A minibinder against Synechococcus thymidylate synthase

The target is thymidylate synthase from an unclassified Synechococcus, possibly just one domain of it.

Target sequence: MVDLLPPALADGSGGVSQVLEDRESALQRRRDAEVLLAQFVRGQMTRHYWGHFAASLEDLGLLTGEHLEARVERGDGYSRLWLMPRRGGEAFLADVRLRGDRLERRLCRGDASSAAQGPSLGCPAGWNEFAAEEISNTWN

The site comprised a helical stretch bearing R42, M45, T46, H48, Y49 and W50, a loop and strand bearing D101, R102, L103 and R105, and another helix bearing A132 and E133. The binder was a 63-residue design with two helices.

Starting binder: SLLKLSFDEIYDLEDEAMNKLKKQYDEAKAKGKSKEELEKIKEKMKEVDAIFDKVMDEKAKLN

Here is the predicted structure of the unmutated complex.
Amino acid sequence: MVDLLPPALADGSGGVSQVLEDRESALQRRRDAEVLLAQFVRGQMTRHYWGHFAASLEDLGLLTGEHLEARVERGDGYSRLWLMPRRGGEAFLADVRLRGDRLERRLCRGDASSAAQGPSLGCPAGWNEFAAEEISNTWN
Amino acid sequence: SLLKLSFDEIYDLEDEAMNKLKKQYDEAKAKGKSKEELEKIKEKMKEVDAIFDKVMDEKAKLN
Repeated sequence: MVDLLPPALADGSGGVSQVLEDRESALQRRRDAEVLLAQFVRGQMTRHYWGHFAASLEDLGLLTGEHLEARVERGDGYSRLWLMPRRGGEAFLADVRLRGDRLERRLCRGDASSAAQGPSLGCPAGWNEFAAEEISNTWN
Repeated sequence: SLLKLSFDEIYDLEDEAMNKLKKQYDEAKAKGKSKEELEKIKEKMKEVDAIFDKVMDEKAKLN
């Protein structure tokens, strides 16, 4: 019976305040991840012009934060950065690849539990493509 | 100015500029141009890279 009680909306509850703090933290992690994706895209474009895509964030001089695990994939004519949350939540992808002799870029975000990894075109199923615009920041 | 463009448009402009310079470099190398001539092309590529670094930094601050 106790487990069936609706969440209290009473003023003394910490639930509403905690929900707002969690949302703000998630939005900040999203902003930080999107900056890192943009840095990855730029770094890989530069590395491509001077030879080859880099194989790691370390080769690009980039670091991920403590909340995300980074994995770089490099294949024939492409590179990807996966940013996966260590404790669940939102995940991110940057894809830089050659189409002809021009570079194409794709940024994706979605739920880590629905990520399908491997060489594929486009965002994972259920994920959203986004642009690194001022309107694309986290407040929808 | 470039700050009015989207990030994707700015990326496309850099890619276009750098591709042209890379093609110039490859052509000069195939023609046996001197190391000094090849280095001048690489210096132009560094200048373009630095310009777009500044543009991307400034655009990120506008968010």

All structures here were modelled, so every effect on binding is a prediction rather than a measurement. Each candidate was made from and compared with the best design so far, the parent. Residues belong to the binder unless labelled as the target's.

1. Following Y11S, the complex showed severely impaired predicted binding. Y11, on the first helix, had packed against target V41, M45 and R105, and with serine no reliable pose emerged. A small polar side chain probably could not fill the ring's space.

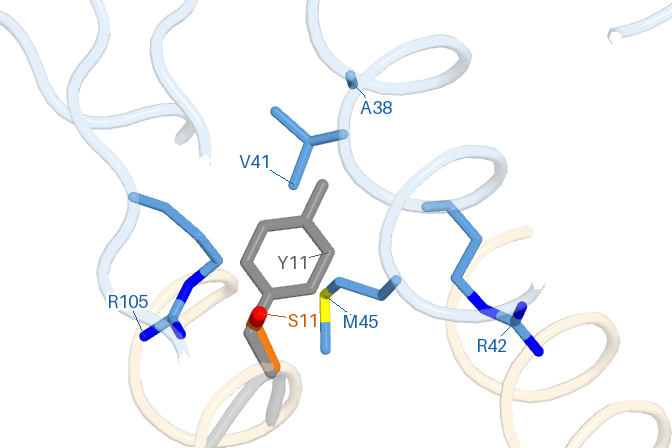
Y11S overlaid on the parent's pose near target M45 and R105, with the old side chain gray, the new one orange and target residues blue. The close-ups each come from a single predicted structure, whose polar contacts are dashed; some don't hold up in repeat predictions, and the text doesn't count them.

2. Checked in silico, K46R looked like a wash and was not kept. On the second helix, arginine lay against target W50 as lysine had, one long cationic side chain standing in for another.

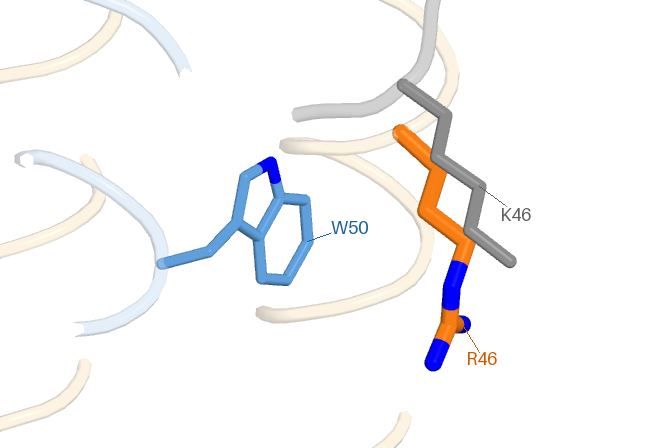
K46R beside target W50.

3. In a word, the prediction for E14D was worse, and by a long way. E14, on the first helix, had formed a salt bridge with target R42, and the candidate could not be placed with confidence. Aspartate keeps the charge but is one methylene shorter, so reach probably mattered.

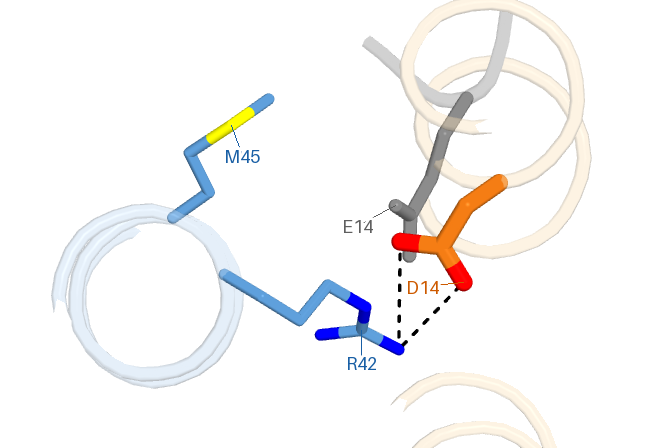
E14D near target R42 and M45.

4. In silico, the affinity of M56L improved over the parent's. Methionine on the second helix had only grazed target R42, whereas leucine packed against it, perhaps fitting the arginine's aliphatic stem better. A salt bridge also appeared between D8 and target R105. This candidate became the parent.

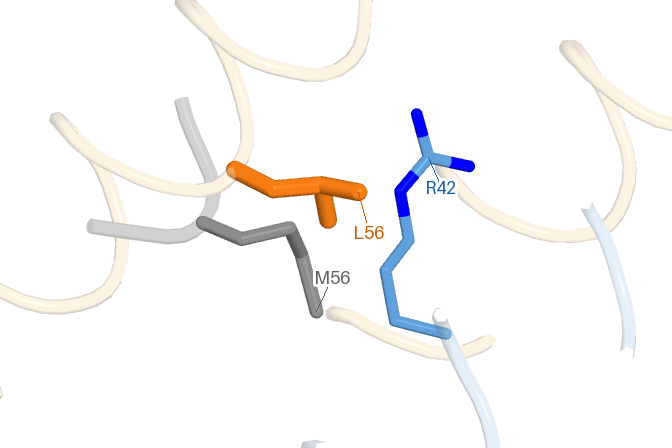
M56L beside target R42.

5. D12N/E14P appeared to compromise predicted binding badly, leaving no credible pose. D12 had made a salt bridge with target R105 and a backbone hydrogen bond to target R102, while E14 had paired with target R42. Both charges were removed and a proline entered the helix, so the blame could not be divided.

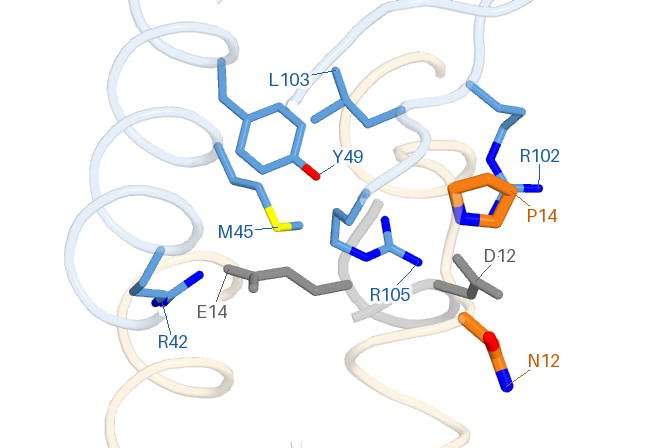
D12N/E14P overlaid on the parent's pose near target R42, R102 and R105.

6. With E16V, modelled binding was greatly impaired and no dependable pose was found. E16, on the first helix, had only brushed target R102, so the contacts did not explain so large a loss.

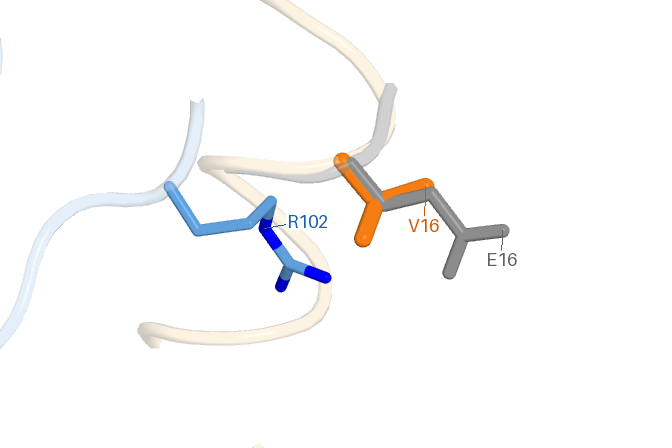
E16V overlaid on the parent's pose beside target R102.

7. E14D/E16P looked like a major downgrade in silico, with no convincing placement. It shortened the partner of target R42 and put a helix-disrupting proline near target R102. Each substitution was suspect, although E14D alone had been enough to lose the pose earlier.

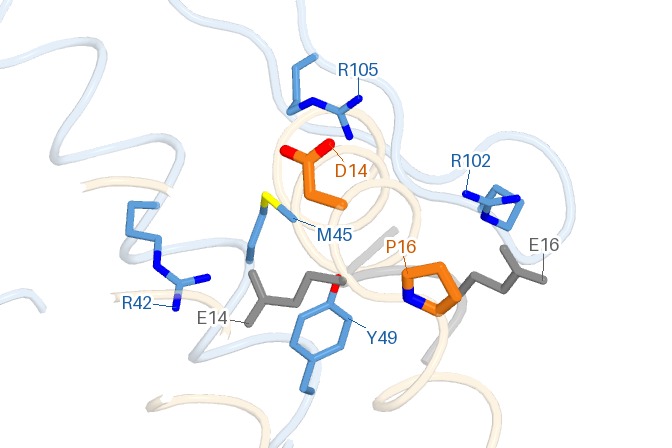
E14D/E16P overlaid on the parent's pose near target R42 and R102.

8. The computed verdict on N19T/K22R was better. On the first helix, K22 had hardly reached target Y49, but arginine hydrogen-bonded to the backbone of target H48 and Y49, as suits a guanidinium's several donors. Threonine gave up N19's hydrogen bond to the target D101 backbone, touching target Y49, D101 and R102 only lightly, while K23 gained packing on target D101. Arginine seemed the likelier contributor, but neither substitution was tested alone. Both were carried forward.

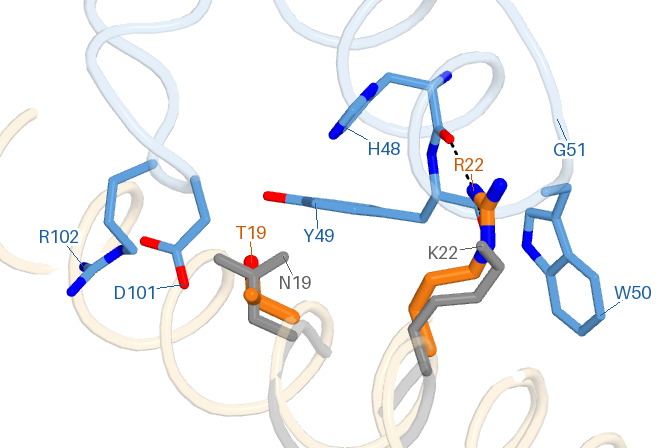
N19T/K22R near target H48, Y49, D101 and R102.

9. The predicted affinity of E14Y/D15K fell far below the parent's, and the pose became unreliable. D15, on the first helix, had made a salt bridge with target R102 and hydrogen bonds to target Y49 and the target L103 backbone. Lysine reversed that charge, while tyrosine removed the acid facing target R42. Either could have been costly on this arginine-rich surface.

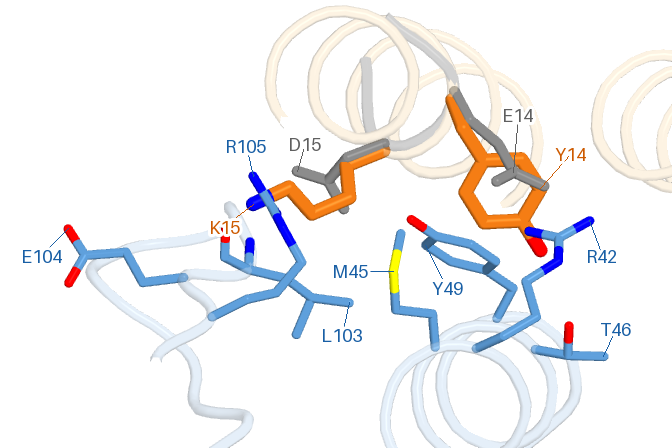
E14Y/D15K overlaid on the parent's pose near target R42, Y49 and L103.

10. R22F appeared to weaken computed binding sharply, with no trustworthy pose. A phenyl ring cannot replace arginine's hydrogen bonds to the backbone of target H48 and Y49. Since lysine had been tolerated without them, the ring's bulk or lack of charge may also have counted.

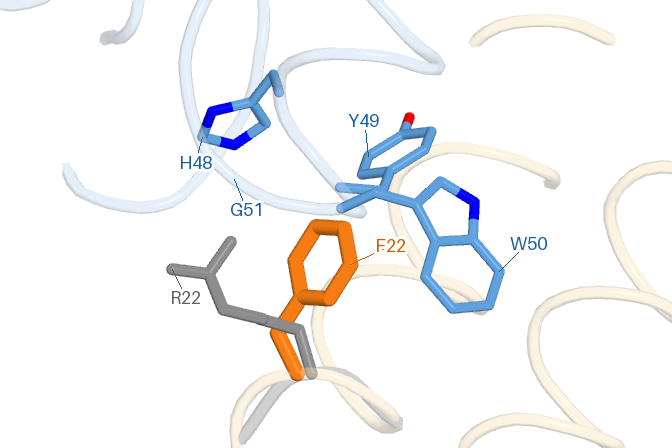
R22F overlaid on the parent's pose near target H48 and Y49.

11. Following K46Y/L56M, predicted binding was essentially unchanged. Tyrosine packed on target W50 as lysine had, and the restored methionine again made only glancing contact with target R42. Tyrosine may have offset the loss of leucine, but it was not tested alone. The parent stayed.

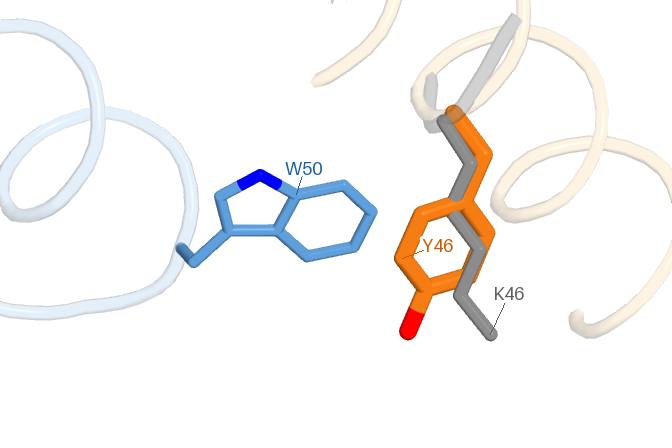
K46Y beside target W50.

12. Checked in silico, D49Q looked like a large upgrade. D49, on the second helix, had made a salt bridge and a backbone hydrogen bond with target R42. Glutamine traded these for hydrogen bonds to target T46 and W50. The longer, neutral amide probably suited those partners, and with E14 and D53 also available to target R42, this acid may have been dispensable. The candidate became the parent.

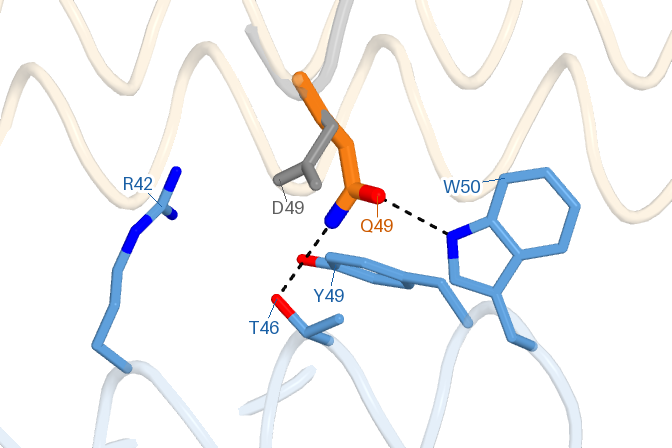
D49Q among target R42, T46, Y49 and W50.

13. Put briefly, E14K was predicted to be much worse. The salt bridge to target R42 gave way to a pairing of like charges, and no reliable pose remained. Repulsion probably added to the loss of the bridge.

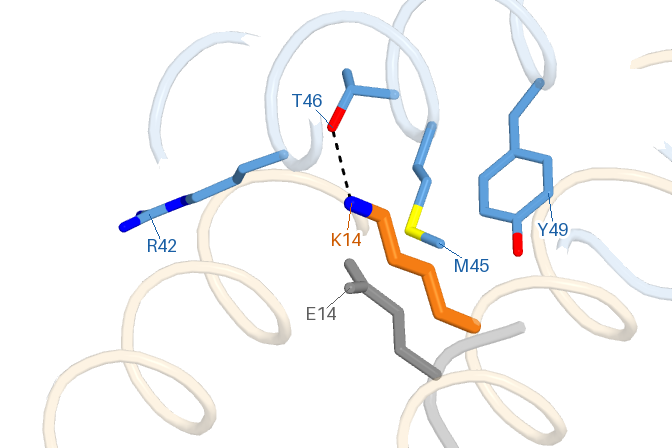
E14K near target R42, M45, T46 and Y49.

14. In silico, the affinity of K46R was on par with that of the current parent. Arginine again preserved the packing on target W50, and although T19 lost its packing on target R102, that made little apparent difference. Lysine was retained.

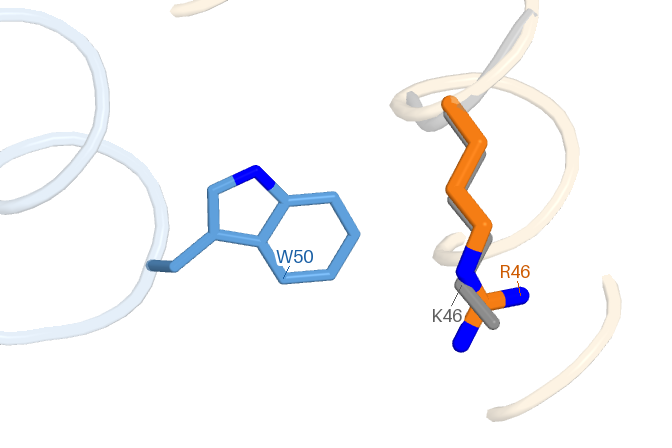
K46R against target W50.

15. K42T appeared neutral in the models and was not adopted. Threonine at this second-helix position still packed on target W50, suggesting that the contact needed neither lysine's length nor its charge.

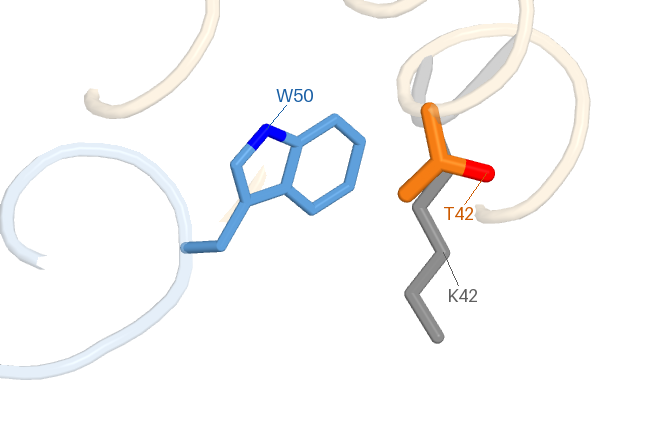
K42T beside target W50.

16. After D15P, the complex showed drastically impaired predicted binding and no credible pose. Proline removed the carboxylate linking target Y49, R102 and L103. It probably distorted the first helix too, so the lost contacts need not have been the whole cause.

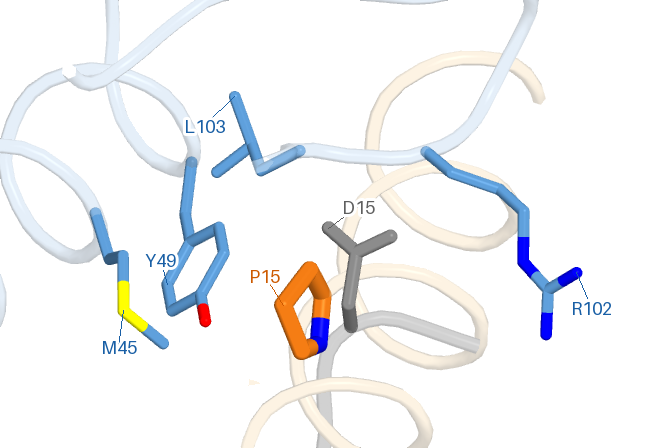
D15P overlaid on the parent's pose near target Y49, R102 and L103.

17. E16V/A17I looked like a wash in silico and was set aside. Valine skimmed target R102 as glutamate had, position 17 made no lasting contact with either side chain, and T19 lost its packing on target R102. E16V had been very damaging earlier, so the newer parent or the isoleucine may have cushioned it, though the contacts did not show how.

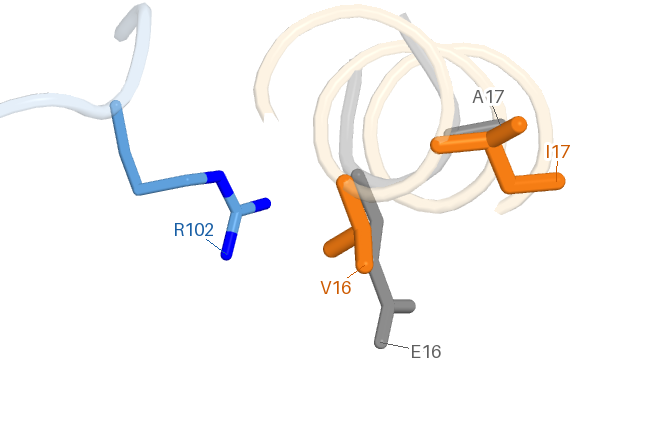
E16V/A17I near target R102.

18. The short answer for E14K/E16V was far worse predicted binding. The binder adopted a different pose, in which K14 had no steady partner and V16 had left the vicinity of target R102 to pack on target V19 and R23. Losing the bridge to target R42 was the probable cause, given the result for E14K alone.

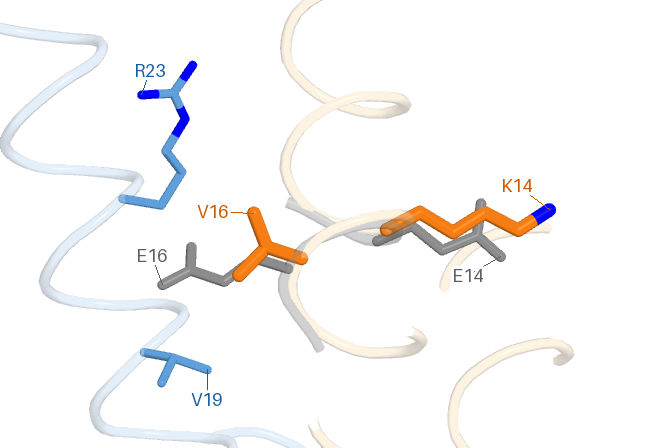
E14K/E16V near target V19 and R23, with the parent overlaid on the new pose.

19. The modelled affinity of E14K/V55A declined steeply relative to the parent's, and the binder could not be confidently placed. V55, on the second helix, had made no steady contact with the target. Charge reversal opposite target R42 was again a sufficient explanation, leaving alanine's own effect unknown.

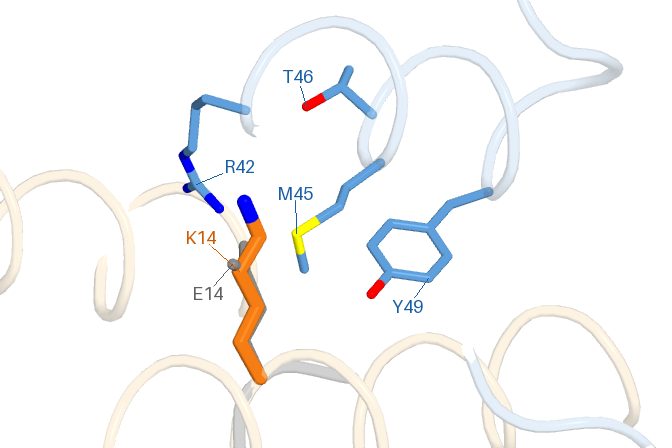
E14K overlaid on the parent's pose near target R42, M45, T46 and Y49.

The best design was candidate 12, carrying N19T/K22R/D49Q/M56L. It was predicted to bind far better than the start, with a confidently modelled interface.

Final binder: SLLKLSFDEIYDLEDEAMTKLRKQYDEAKAKGKSKEELEKIKEKMKEVQAIFDKVLDEKAKLN

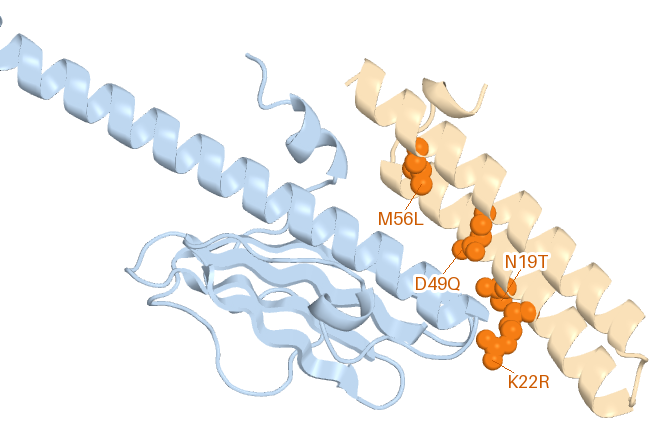
The final complex, with the target pale blue, the binder pale orange and side chains that differ from the start shown as orange spheres.

Against this target, the predictions favored a first helix presenting acids to the target's arginines: E14 to R42, D15 to R102, and D8 and D12 to R105. The evidence was clearest for E14, where even aspartate fell short. They also favored a large ring at position 11 against target M45 and R105, and arginine at 22, adopted alongside T19, donating hydrogen bonds to the backbone of target H48 and Y49. F7 on target A132 and E133, M18 on target Y49 and K23 on target D101 extended the interface but were never varied.

On the second helix, the models preferred a neutral amide at 49 for target T46 and W50, and leucine at 56 against target R42, beside the salt bridge from D53. Positions 42 and 46 tolerated different side chains so long as they packed on target W50. The predictions argued against shrinking Y11, shortening or reversing the acid at 14, and putting phenylalanine at 22. Candidates that lost D15 or placed proline in the first helix all fared badly, and valine at 16 was a risk that depended on its context.